Interviewer: The target is a DUF3108 domain-containing protein from the Bacteroidota/Chlorobiota group: MLKTIAIILSGFSLILAQQEEQHVWKVVNADNGTKFWYDASSVDTMKADRFNIWILETYQPPKQYEGIDGDVFRAKTLYTINLTTVKYGILKVRYYDLSNKEIFSFDYDKPMPPESIRFPYPITDDSILFYLIKELFGPKGEKLPKIN

The starting design is a helical minibinder: ELEEYMKSQTKKELINFATNQLIHRGWYSLIKGLSGLSRSKLKKLIKALFEYGITKEEAEEFFQ

Predicted starting complex, target first:
């Protein structure tokens, strides 16, 4: 079989595309013992009450999902956040196994839906995004609705 | 607003939107079946998913 696969011309292009998802991970150790990372390189664009941010999580033990082949050890999620309504949406997902092989991916690949349906999920006070907001904004993050 | 949005979407775009909703719920096993749904069923599923109260069993019924 040909090594045209190397072609995928793109062997180096794939590496470059992965480098386009380069991140500057900054750790958060939440009060409840939760540990995750956010991409500090996107923080400069977060002066508004609407922003997108990558979150990295690791799972020990690894998570198994019906419908995904393999064990998920690391997960990257690109969240879109609305601080005014305290809601969020998901734009991209990448799941990786122990060998750092991508075993699941999702890209929301069309123009953003209208704001009224772009942020369908509430940010609850037990969620990773609640702790992210506390880390990034401190006192302002503390004003988020507790529940419901 | 959701209904108006869905009217302007292709089936591929509706599948992408439904996949987003399924990922949030952790129902990854349902993603592969979305392409087999009619546009009408896909819209009904999306509406049910968007309302937040649907169970996985109820979602599975859309694929019957």
């Amino acid at each position: 079989m040909l090594k045209t696969i190397a072609i995928i011309l793109s062997g180096f292009s794939l590496i470059l595309a992965q480098q386009e998802e380069q991140h500057v991970w900054k750790v958060v150790n939440a009060d409840n013992g939760t540990k995750f990372w956010y991409d500090a390189s996107s923080v400069d664009t977060m002066k508004a009450d609407r922003f997108n941010i990558w979150i990295l999580e690791t799972y020990q033990p690894p998570k198994q999902y019906e419908g995904i082949d393999g064990d998920v050890f690391r997960a990257k999620t690109l969240y879109t956040i609305n601080l005014t309504t305290v809601k969020y949406g998901i734009l991209k997902v990448r799941y990786y196994d122990l060998s750092n092989k991508e075993i699941f991916s999702f890209d929301y690949d069309k123009p953003m839906p209208p704001e009224s349906i772009r942020f369908p999920y509430p940010i609850t006070d037990d969620s990773i995004l609640f702790y992210l907001i506390k880390e990034l904004f401190g006192p302002k993050g503390e004003k988020l609705p507790k529940i419901n | 607003e959701l209904e108006e949005y869905m009217k302007s979407q292709t089936k591929k775009e509706l599948i992408n939107f439904a996949t987003n909703q399924l990922i949030h719920r952790g129902w990854y096993s349902l993603i592969k079946g979305l392409s087999g749904l009619s546009r009408s069923k896909l819209k009904k599923l999306i509406k049910a998913l968007f309302e937040y109260g649907i169970t996985k069993e109820e979602a599975e019924e859309f694929f019957q």

Where do they meet?

Designer: On target strands carrying Ile90, Tyr95, Phe104 and Phe106, flanked by loops around Tyr65 and from Tyr108 to Tyr121. The binder's second helix supplies much of the contact. Structures and outcomes alike come from a prediction model, with nothing measured in a lab. Residues we number up to 56 are the binder's, and higher ones are the target's.

Interviewer: What about Asn16Arg with Ile23Trp?

Designer: Asn16 hydrogen-bonds to the backbone of Asp107 and Asp109, while Ile23 rests on Phe104 and Phe106. Predicted binding is far weaker, with no reliable placement of the binder. Either larger side chain may crowd the site, so we keep the starting design.

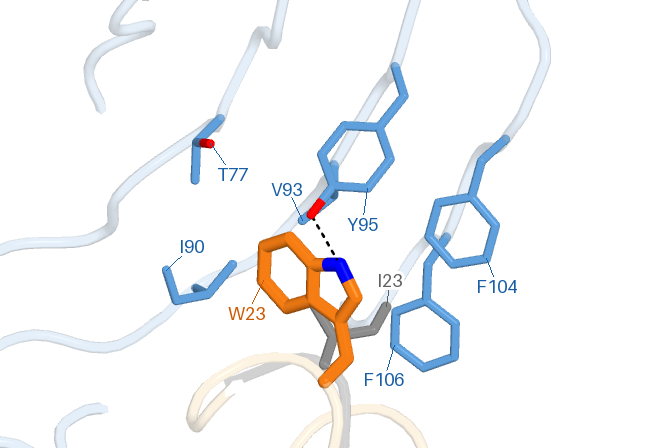
Ile23Trp near Phe104 and Phe106, with the old side chain gray, the new one orange and target residues blue. In every panel, a dashed line is a polar contact in that particular model; the description keeps to bonds found in a majority of the models.

Interviewer: And Asn20Arg with Ile23Met?

Designer: Asn20 bonds to the Ile90 backbone and, like Ile23, touches Phe106. This design underperforms in silico. Arginine adds a bond to the Arg118 backbone, and methionine reaches Ile90 and Val93. These contacts don't explain the loss, though long, flexible side chains can be costly to immobilize.

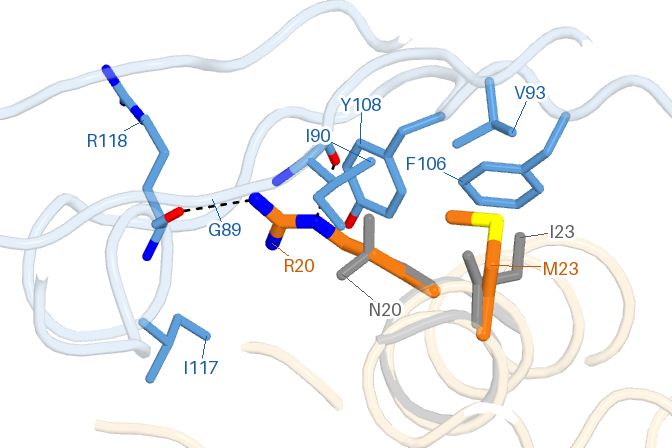
Asn20Arg and Ile23Met near Ile90, Phe106 and Arg118.

Interviewer: Suppose we make Ile23Leu and Tyr28Leu.

Designer: Besides Ile23's aromatic contacts, that changes Tyr28, which nestles among Tyr65, Gly67, Ile68, Tyr95 and Phe104 and hydrogen-bonds to Tyr95. It is a poorer predicted binder. Leu23 adds Val93, but Leu28 loses Gly67 and the bond, and perhaps fills the pocket less well than a ring.

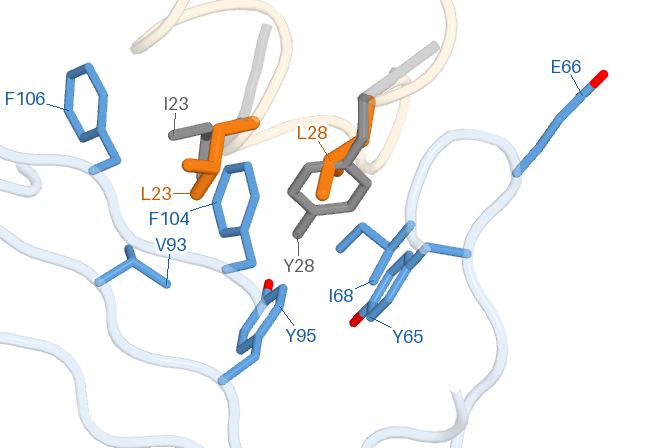
Tyr28Leu and Ile23Leu near Tyr65, Tyr95 and Phe104.

Interviewer: How about Gly26Glu and Tyr28Phe?

Designer: Gly26, in a loop, has no lasting contact, and Tyr28 occupies that pocket. The pair is predicted to be advantageous and becomes the running best. Glu26 lies against Tyr65, while Phe28 keeps the ring's packing without the hydroxyl. The bond to Tyr95 seems dispensable, though either substitution could supply the gain.

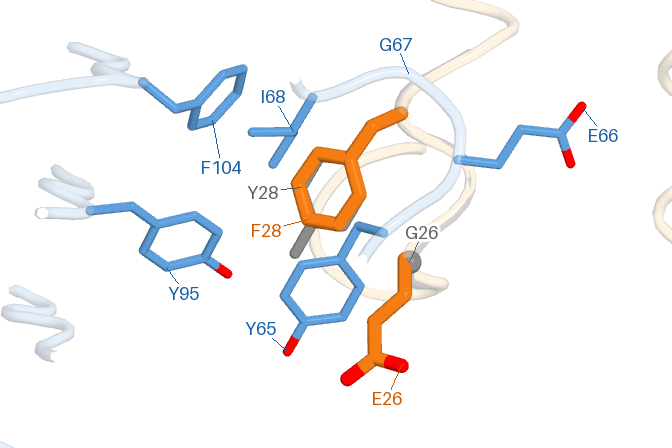
Tyr28Phe and Gly26Glu near Tyr65, Ile68 and Tyr95.

Interviewer: From there, what do Tyr5Phe, Gln21Leu, Ile23Val and His24Tyr do?

Designer: Tyr5 lies on Pro113, Pro114 and Ile117, and Ile23 on the two phenylalanines. Gln21 bonds to Tyr121, and His24 to Tyr88. The set is predicted to be tolerated, without displacing the running best. Phe5 and Val23 preserve their packing, Tyr24 retains Ile90 and Tyr121, and Leu21 only grazes Tyr121. The lost hydrogen bonds may matter little.

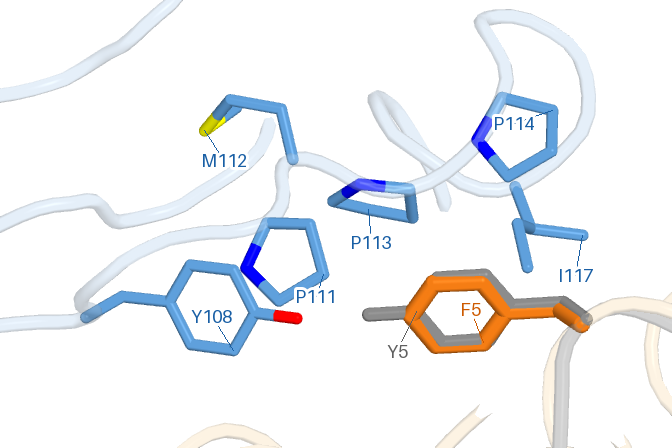
Tyr5Phe beside Pro113, Pro114 and Ile117.

Interviewer: And Thr19Ser with Gln21Ile?

Designer: Thr19 touches Phe106, and Gln21 has its Tyr121 bond. Predicted binding is about the same, so neither is kept. Serine still reaches Phe106 and isoleucine just brushes Tyr121, suggesting that neither threonine's methyl nor glutamine's amide is essential.

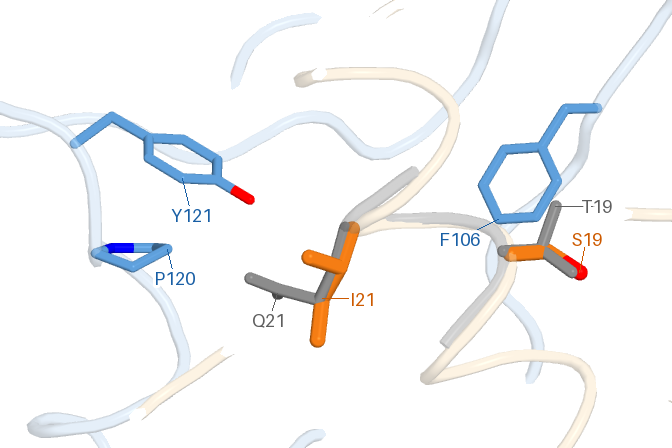
Thr19Ser and Gln21Ile near Phe106 and Tyr121.

Interviewer: What happens with Asn16Tyr and Glu26Tyr?

Designer: Asn16 grips the backbone of Asp107 and Asp109, and Glu26 leans on Tyr65. The modelled interaction gets weaker. Tyr26 keeps that contact, while Tyr16 meets Phe106 and Tyr108 but forms neither backbone bond. A small amide probably suits this exposed backbone better than a ring does.

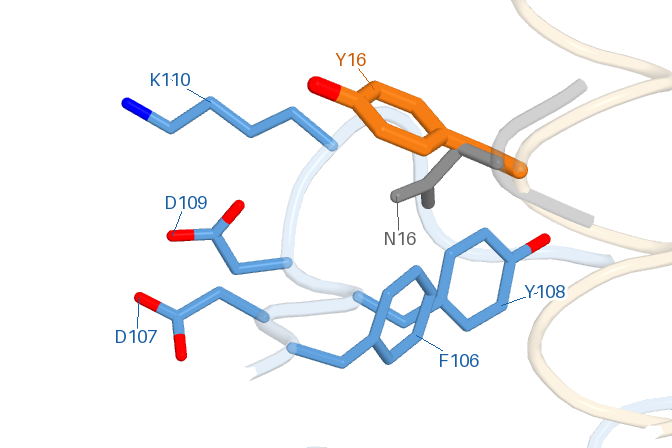
Asn16Tyr beside Phe106, Asp107, Tyr108 and Asp109.

Interviewer: Take Glu1Phe, Asn16Ile, Gln21Trp and Glu26Ile.

Designer: Glu1 has no stable partner in the running best. Asn16 and Gln21 make their hydrogen bonds, and Glu26 touches Tyr65. The combination is predicted to be severely damaging. Phe1 gains Ser116 and Ile117, and Trp21 covers Pro120 and Tyr121, but Ile16 cannot make the side-chain bonds and Ile26 leaves Tyr65. Added hydrophobic contact apparently fails to compensate.

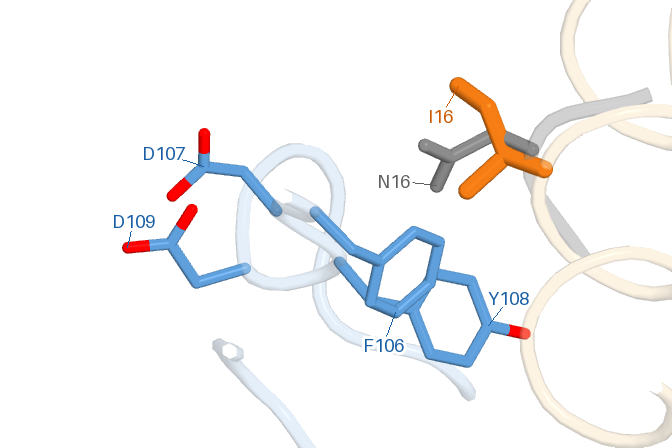
Asn16Ile beside Asp107, Tyr108 and Asp109.

Interviewer: What of His24Leu and Phe50Val?

Designer: His24 sits against Tyr88, Ile90 and Tyr121, and Phe50 against Ile117 and Pro120. The design performs comparably in silico, and the running best stays. Leu24 gives up Tyr88, and Val50 gives up Pro120. Those contacts may be minor, or offset by the new bonds Tyr5 makes to Tyr108 and the Pro111 backbone.

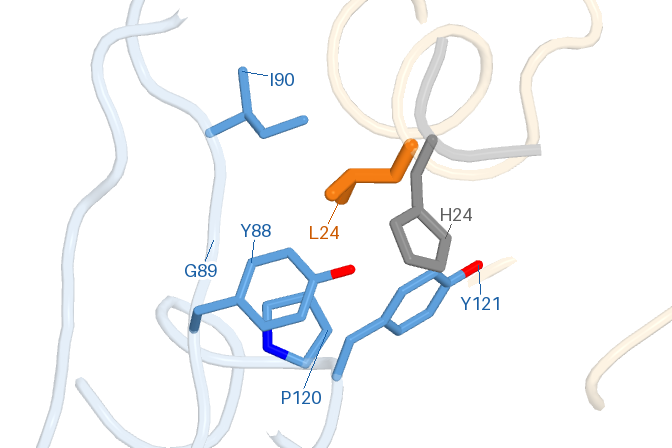
His24Leu near Tyr88, Ile90 and Tyr121.

Interviewer: And Glu1Thr, His24Asn, Phe28Gln and Lys56Met?

Designer: Glu1 is free, His24 bonds to Tyr88, Phe28 fills its pocket, and Lys56 forms a salt bridge with Glu66. This is a much poorer predicted binder. Thr1 stays free and Asn24 keeps the bond, but the bridge disappears. Gln28 bonds to Tyr95 while losing Gly67 and Phe104, plausibly a bad trade in a hydrophobic pocket.

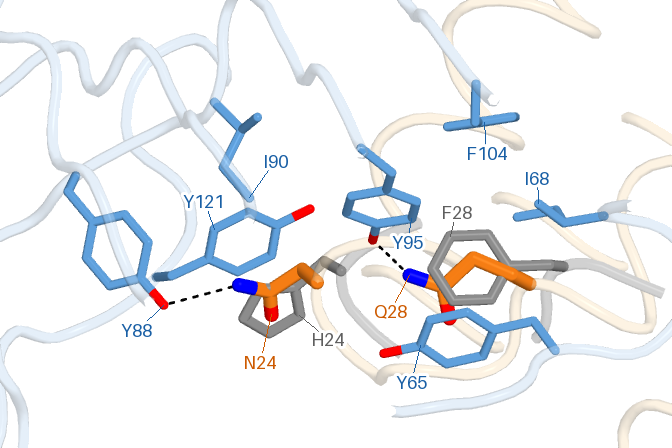
Phe28Gln and His24Asn near Tyr88, Tyr95 and Phe104.

Interviewer: How do Leu2Ile, Glu26Gln, Phe28Glu and Ile31Val fare?

Designer: Leu2 touches Ile117, Glu26 touches Tyr65, and both Phe28 and Ile31 meet Phe104. The modelled interaction gets far weaker, and no dependable arrangement emerges. Burying a charge at 28 is my main suspect, since the other substitutions are conservative.

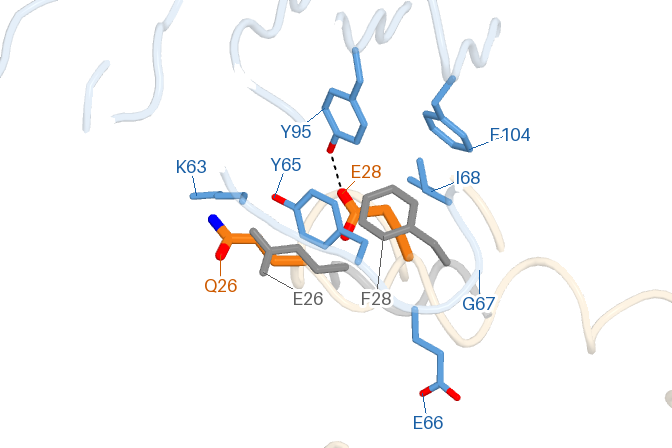
Phe28Glu and Glu26Gln near Tyr65, Tyr95 and Phe104.

Interviewer: Consider Tyr5Met, Asn20Arg, Ile23Met and Lys56Leu.

Designer: Tyr5 covers the proline loop, Asn20 bonds to Ile90 and now Tyr121, Ile23 meets the phenylalanines, and Lys56 pairs with Glu66. Predicted binding is weaker. Met5 loses both prolines, and Leu56 loses the bridge. Met23 adds Val93, while Arg20 trades Tyr121 for the backbone of Ile117 and Arg118. The Arg20 and Met23 pairing also underperforms by itself, so it may contribute here.

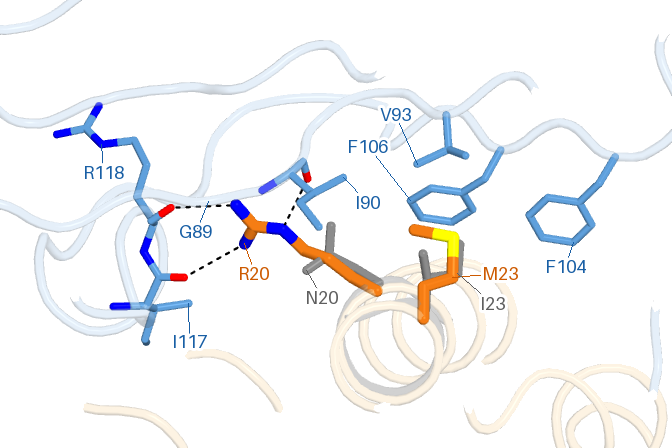
Asn20Arg and Ile23Met near Ile90, Ile117 and Arg118.

Interviewer: What about Glu13Tyr, Glu26Met, Ile31Trp and Phe50Tyr?

Designer: Glu13 skims Lys110 and Pro111, Glu26 meets Tyr65, Ile31 meets Phe104, and Phe50 lies on Ile117 and Pro120. The design underperforms badly in silico and finds no convincing binding mode. Extra bulk might disturb the interface or the binder's own fold, but no single cause can be picked out.

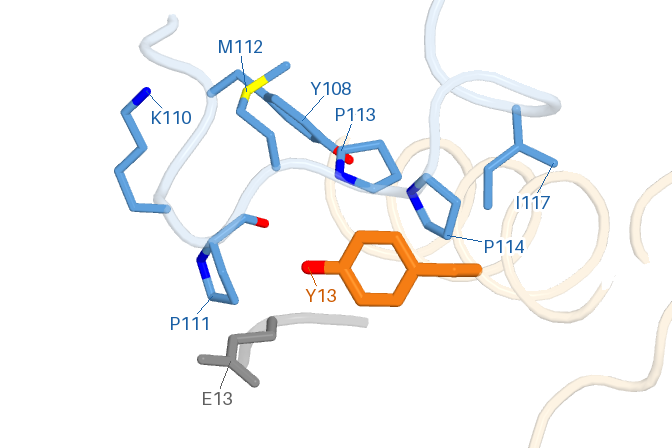
Glu13Tyr near Lys110 and Pro111, with the variant overlaid on the earlier design's pose.

Interviewer: And Gln21Asn with Glu26Arg?

Designer: The old residues contact Tyr121 and Tyr65, respectively. Both together are predicted to be tolerated, though they aren't carried forward. Asn21 still bonds to Tyr121, and Arg26 keeps Tyr65 while bonding to Tyr95. Position 26 therefore seems not to need a negative charge.

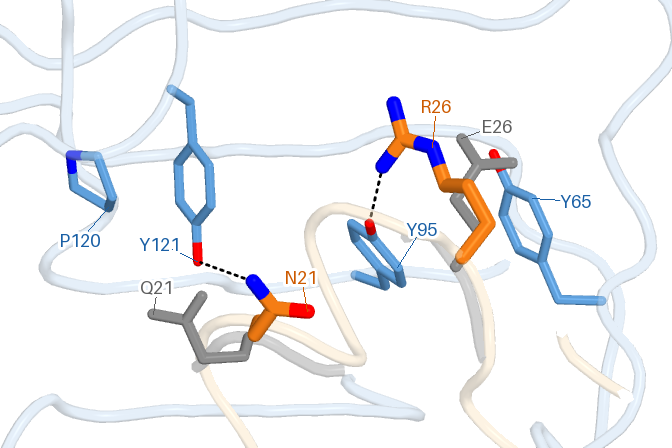
Glu26Arg and Gln21Asn near Tyr65, Tyr95 and Tyr121.

Interviewer: Suppose we combine Tyr5Leu, Asn20Gly, Glu26Gln and Phe28Arg.

Designer: That alters the contacts with the proline loop, the Ile90 backbone, Tyr65 and the aromatic pocket. Predicted binding is much weaker, and the binder's position is uncertain. Glycine removes the bonding side chain and may loosen the helix, while arginine probably suits the pocket poorly.

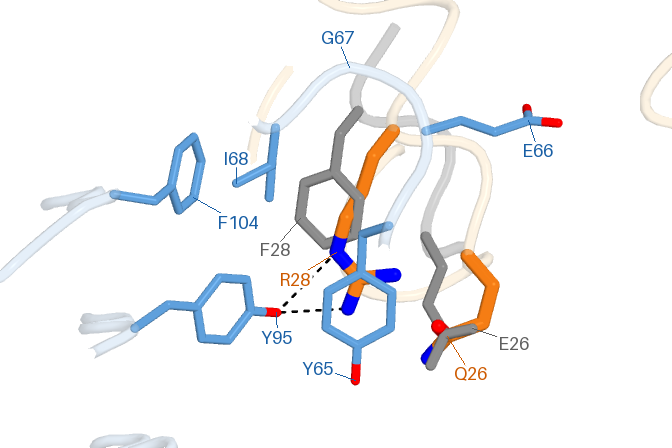
Phe28Arg and Glu26Gln near Tyr65, Ile68 and Tyr95.

Interviewer: How about Gln21Met, Ile23His, Phe28Pro and Phe50Met?

Designer: Gln21 bonds to Tyr121, Ile23 and Phe28 share Phe104, and Phe50 touches Ile117 and Pro120. These are predicted to be highly damaging, leaving no trustworthy model of the complex. Proline removes the aromatic ring and histidine brings polarity to a hydrophobic patch, so either could be responsible.

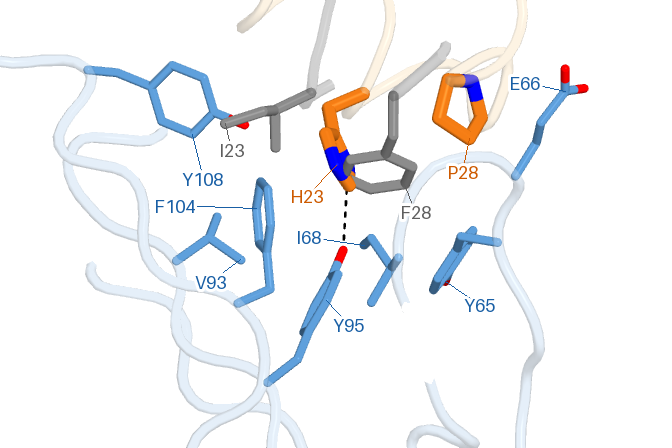
Phe28Pro and Ile23His near Tyr65, Tyr95 and Phe104.

Interviewer: And Asn16Phe with Lys56Glu?

Designer: Asn16 has its backbone bonds, and Lys56 its bridge to Glu66. The result is a poorer predicted binder. Phe16 makes only glancing contact with Phe106, Asp107 and Tyr108, and Glu56 has no steady partner, perhaps repelled by Glu66. Both polar links go at once, so I can't separate their costs.

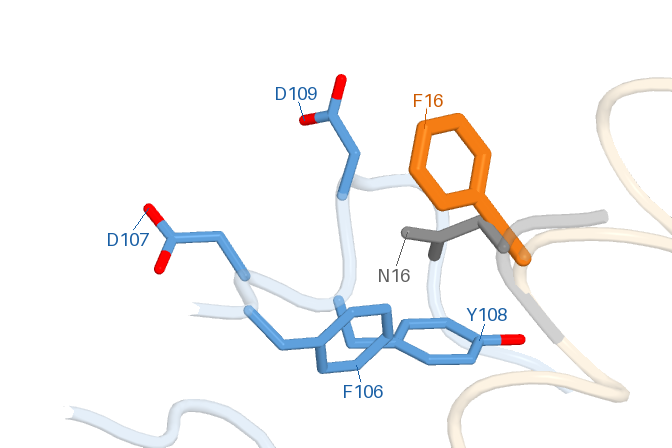
Asn16Phe near Phe106, Asp107 and Tyr108.

Interviewer: What do Tyr5Phe, Gln9Leu, Thr19Ser and Asn20Glu give?

Designer: Tyr5 lies on Pro113, Pro114 and Ile117, and Gln9 hardly reaches Pro111. Thr19 touches Phe106, and Asn20 bonds to Ile90 and Tyr121. This design outperforms the running best in silico and replaces it. Phe5 extends to Pro111 and Met112, Leu9 settles on Pro111, and Ser19 retains Phe106. Glu20 keeps both bonds and packs against those partners too. Fuller coverage of the proline loop may help, but Phe5 and Ser19 each appear in neutral designs, and no substitution is isolated.

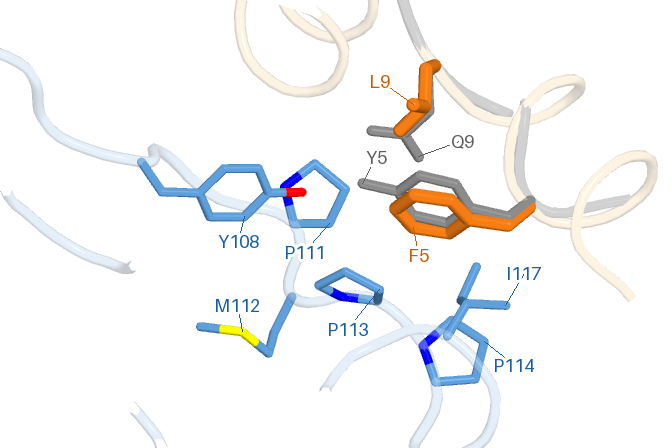
Tyr5Phe and Gln9Leu along Pro111, Met112, Pro113 and Pro114.

Interviewer: On that background, what about Leu9Met, Phe17Leu, Ser19Thr and Glu26Gln?

Designer: Leu9 touches Pro111, Phe17 touches Tyr108 and Pro113, Ser19 meets Phe106, and Glu26 meets Tyr65. The modelled interaction is essentially unchanged, so the running best stands. These contacts persist except for Pro113, suggesting room for similar side chains. Asn16 also loses its backbone bonds, which cautions against treating them as indispensable.

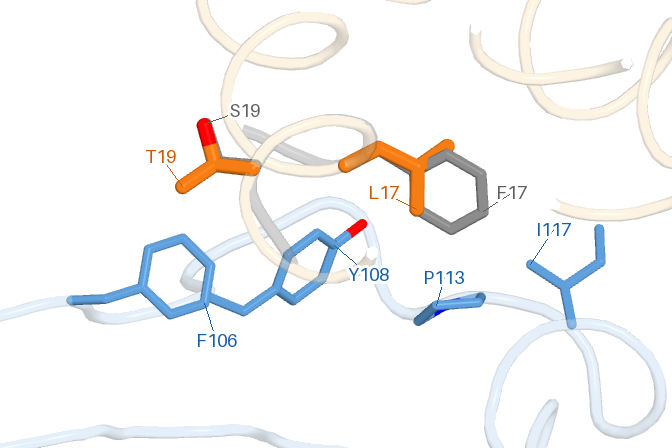
Phe17Leu and Ser19Thr near Phe106, Tyr108 and Pro113.

Interviewer: Which design is best overall?

Designer: The one carrying Tyr5Phe, Gln9Leu, Thr19Ser, Asn20Glu, Gly26Glu and Tyr28Phe. It is a far better predicted binder than the start, with a confidently modelled interface: ELEEFMKSLTKKELINFASEQLIHREWFSLIKGLSGLSRSKLKKLIKALFEYGITKEEAEEFFQ

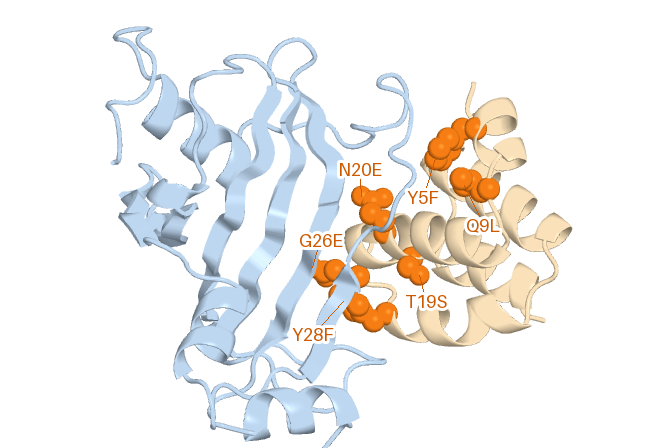
The whole final complex, with the target pale blue, the binder pale orange and side chains that differ from the start as orange spheres.

Interviewer: So what does this target want from a binder?

Designer: The predictions favor an aromatic ring at binder position 28, phenylalanine in the best design, against the target's Tyr65, Ile68, Tyr95 and Phe104. They favor compact hydrophobic side chains at 23 and 31 near Phe104, and Phe5 with Leu9 along the proline loop. Among polar contacts, they favor Asn16 beside the Asp107 and Asp109 backbone, Glu20 reaching Ile90 and Tyr121, and Lys56 opposite Glu66. Positions 19, 21, 24 and 26 look more permissive.

Because substitutions come in groups, the warnings are inferences. The predictions argue against nonaromatic residues at 28, especially polar or charged ones, against replacing Asn16, against bulk at 23 or 31, and against pairing Arg20 with Met23. They favor side chains that match the local shape and polarity over those that merely touch more of the target.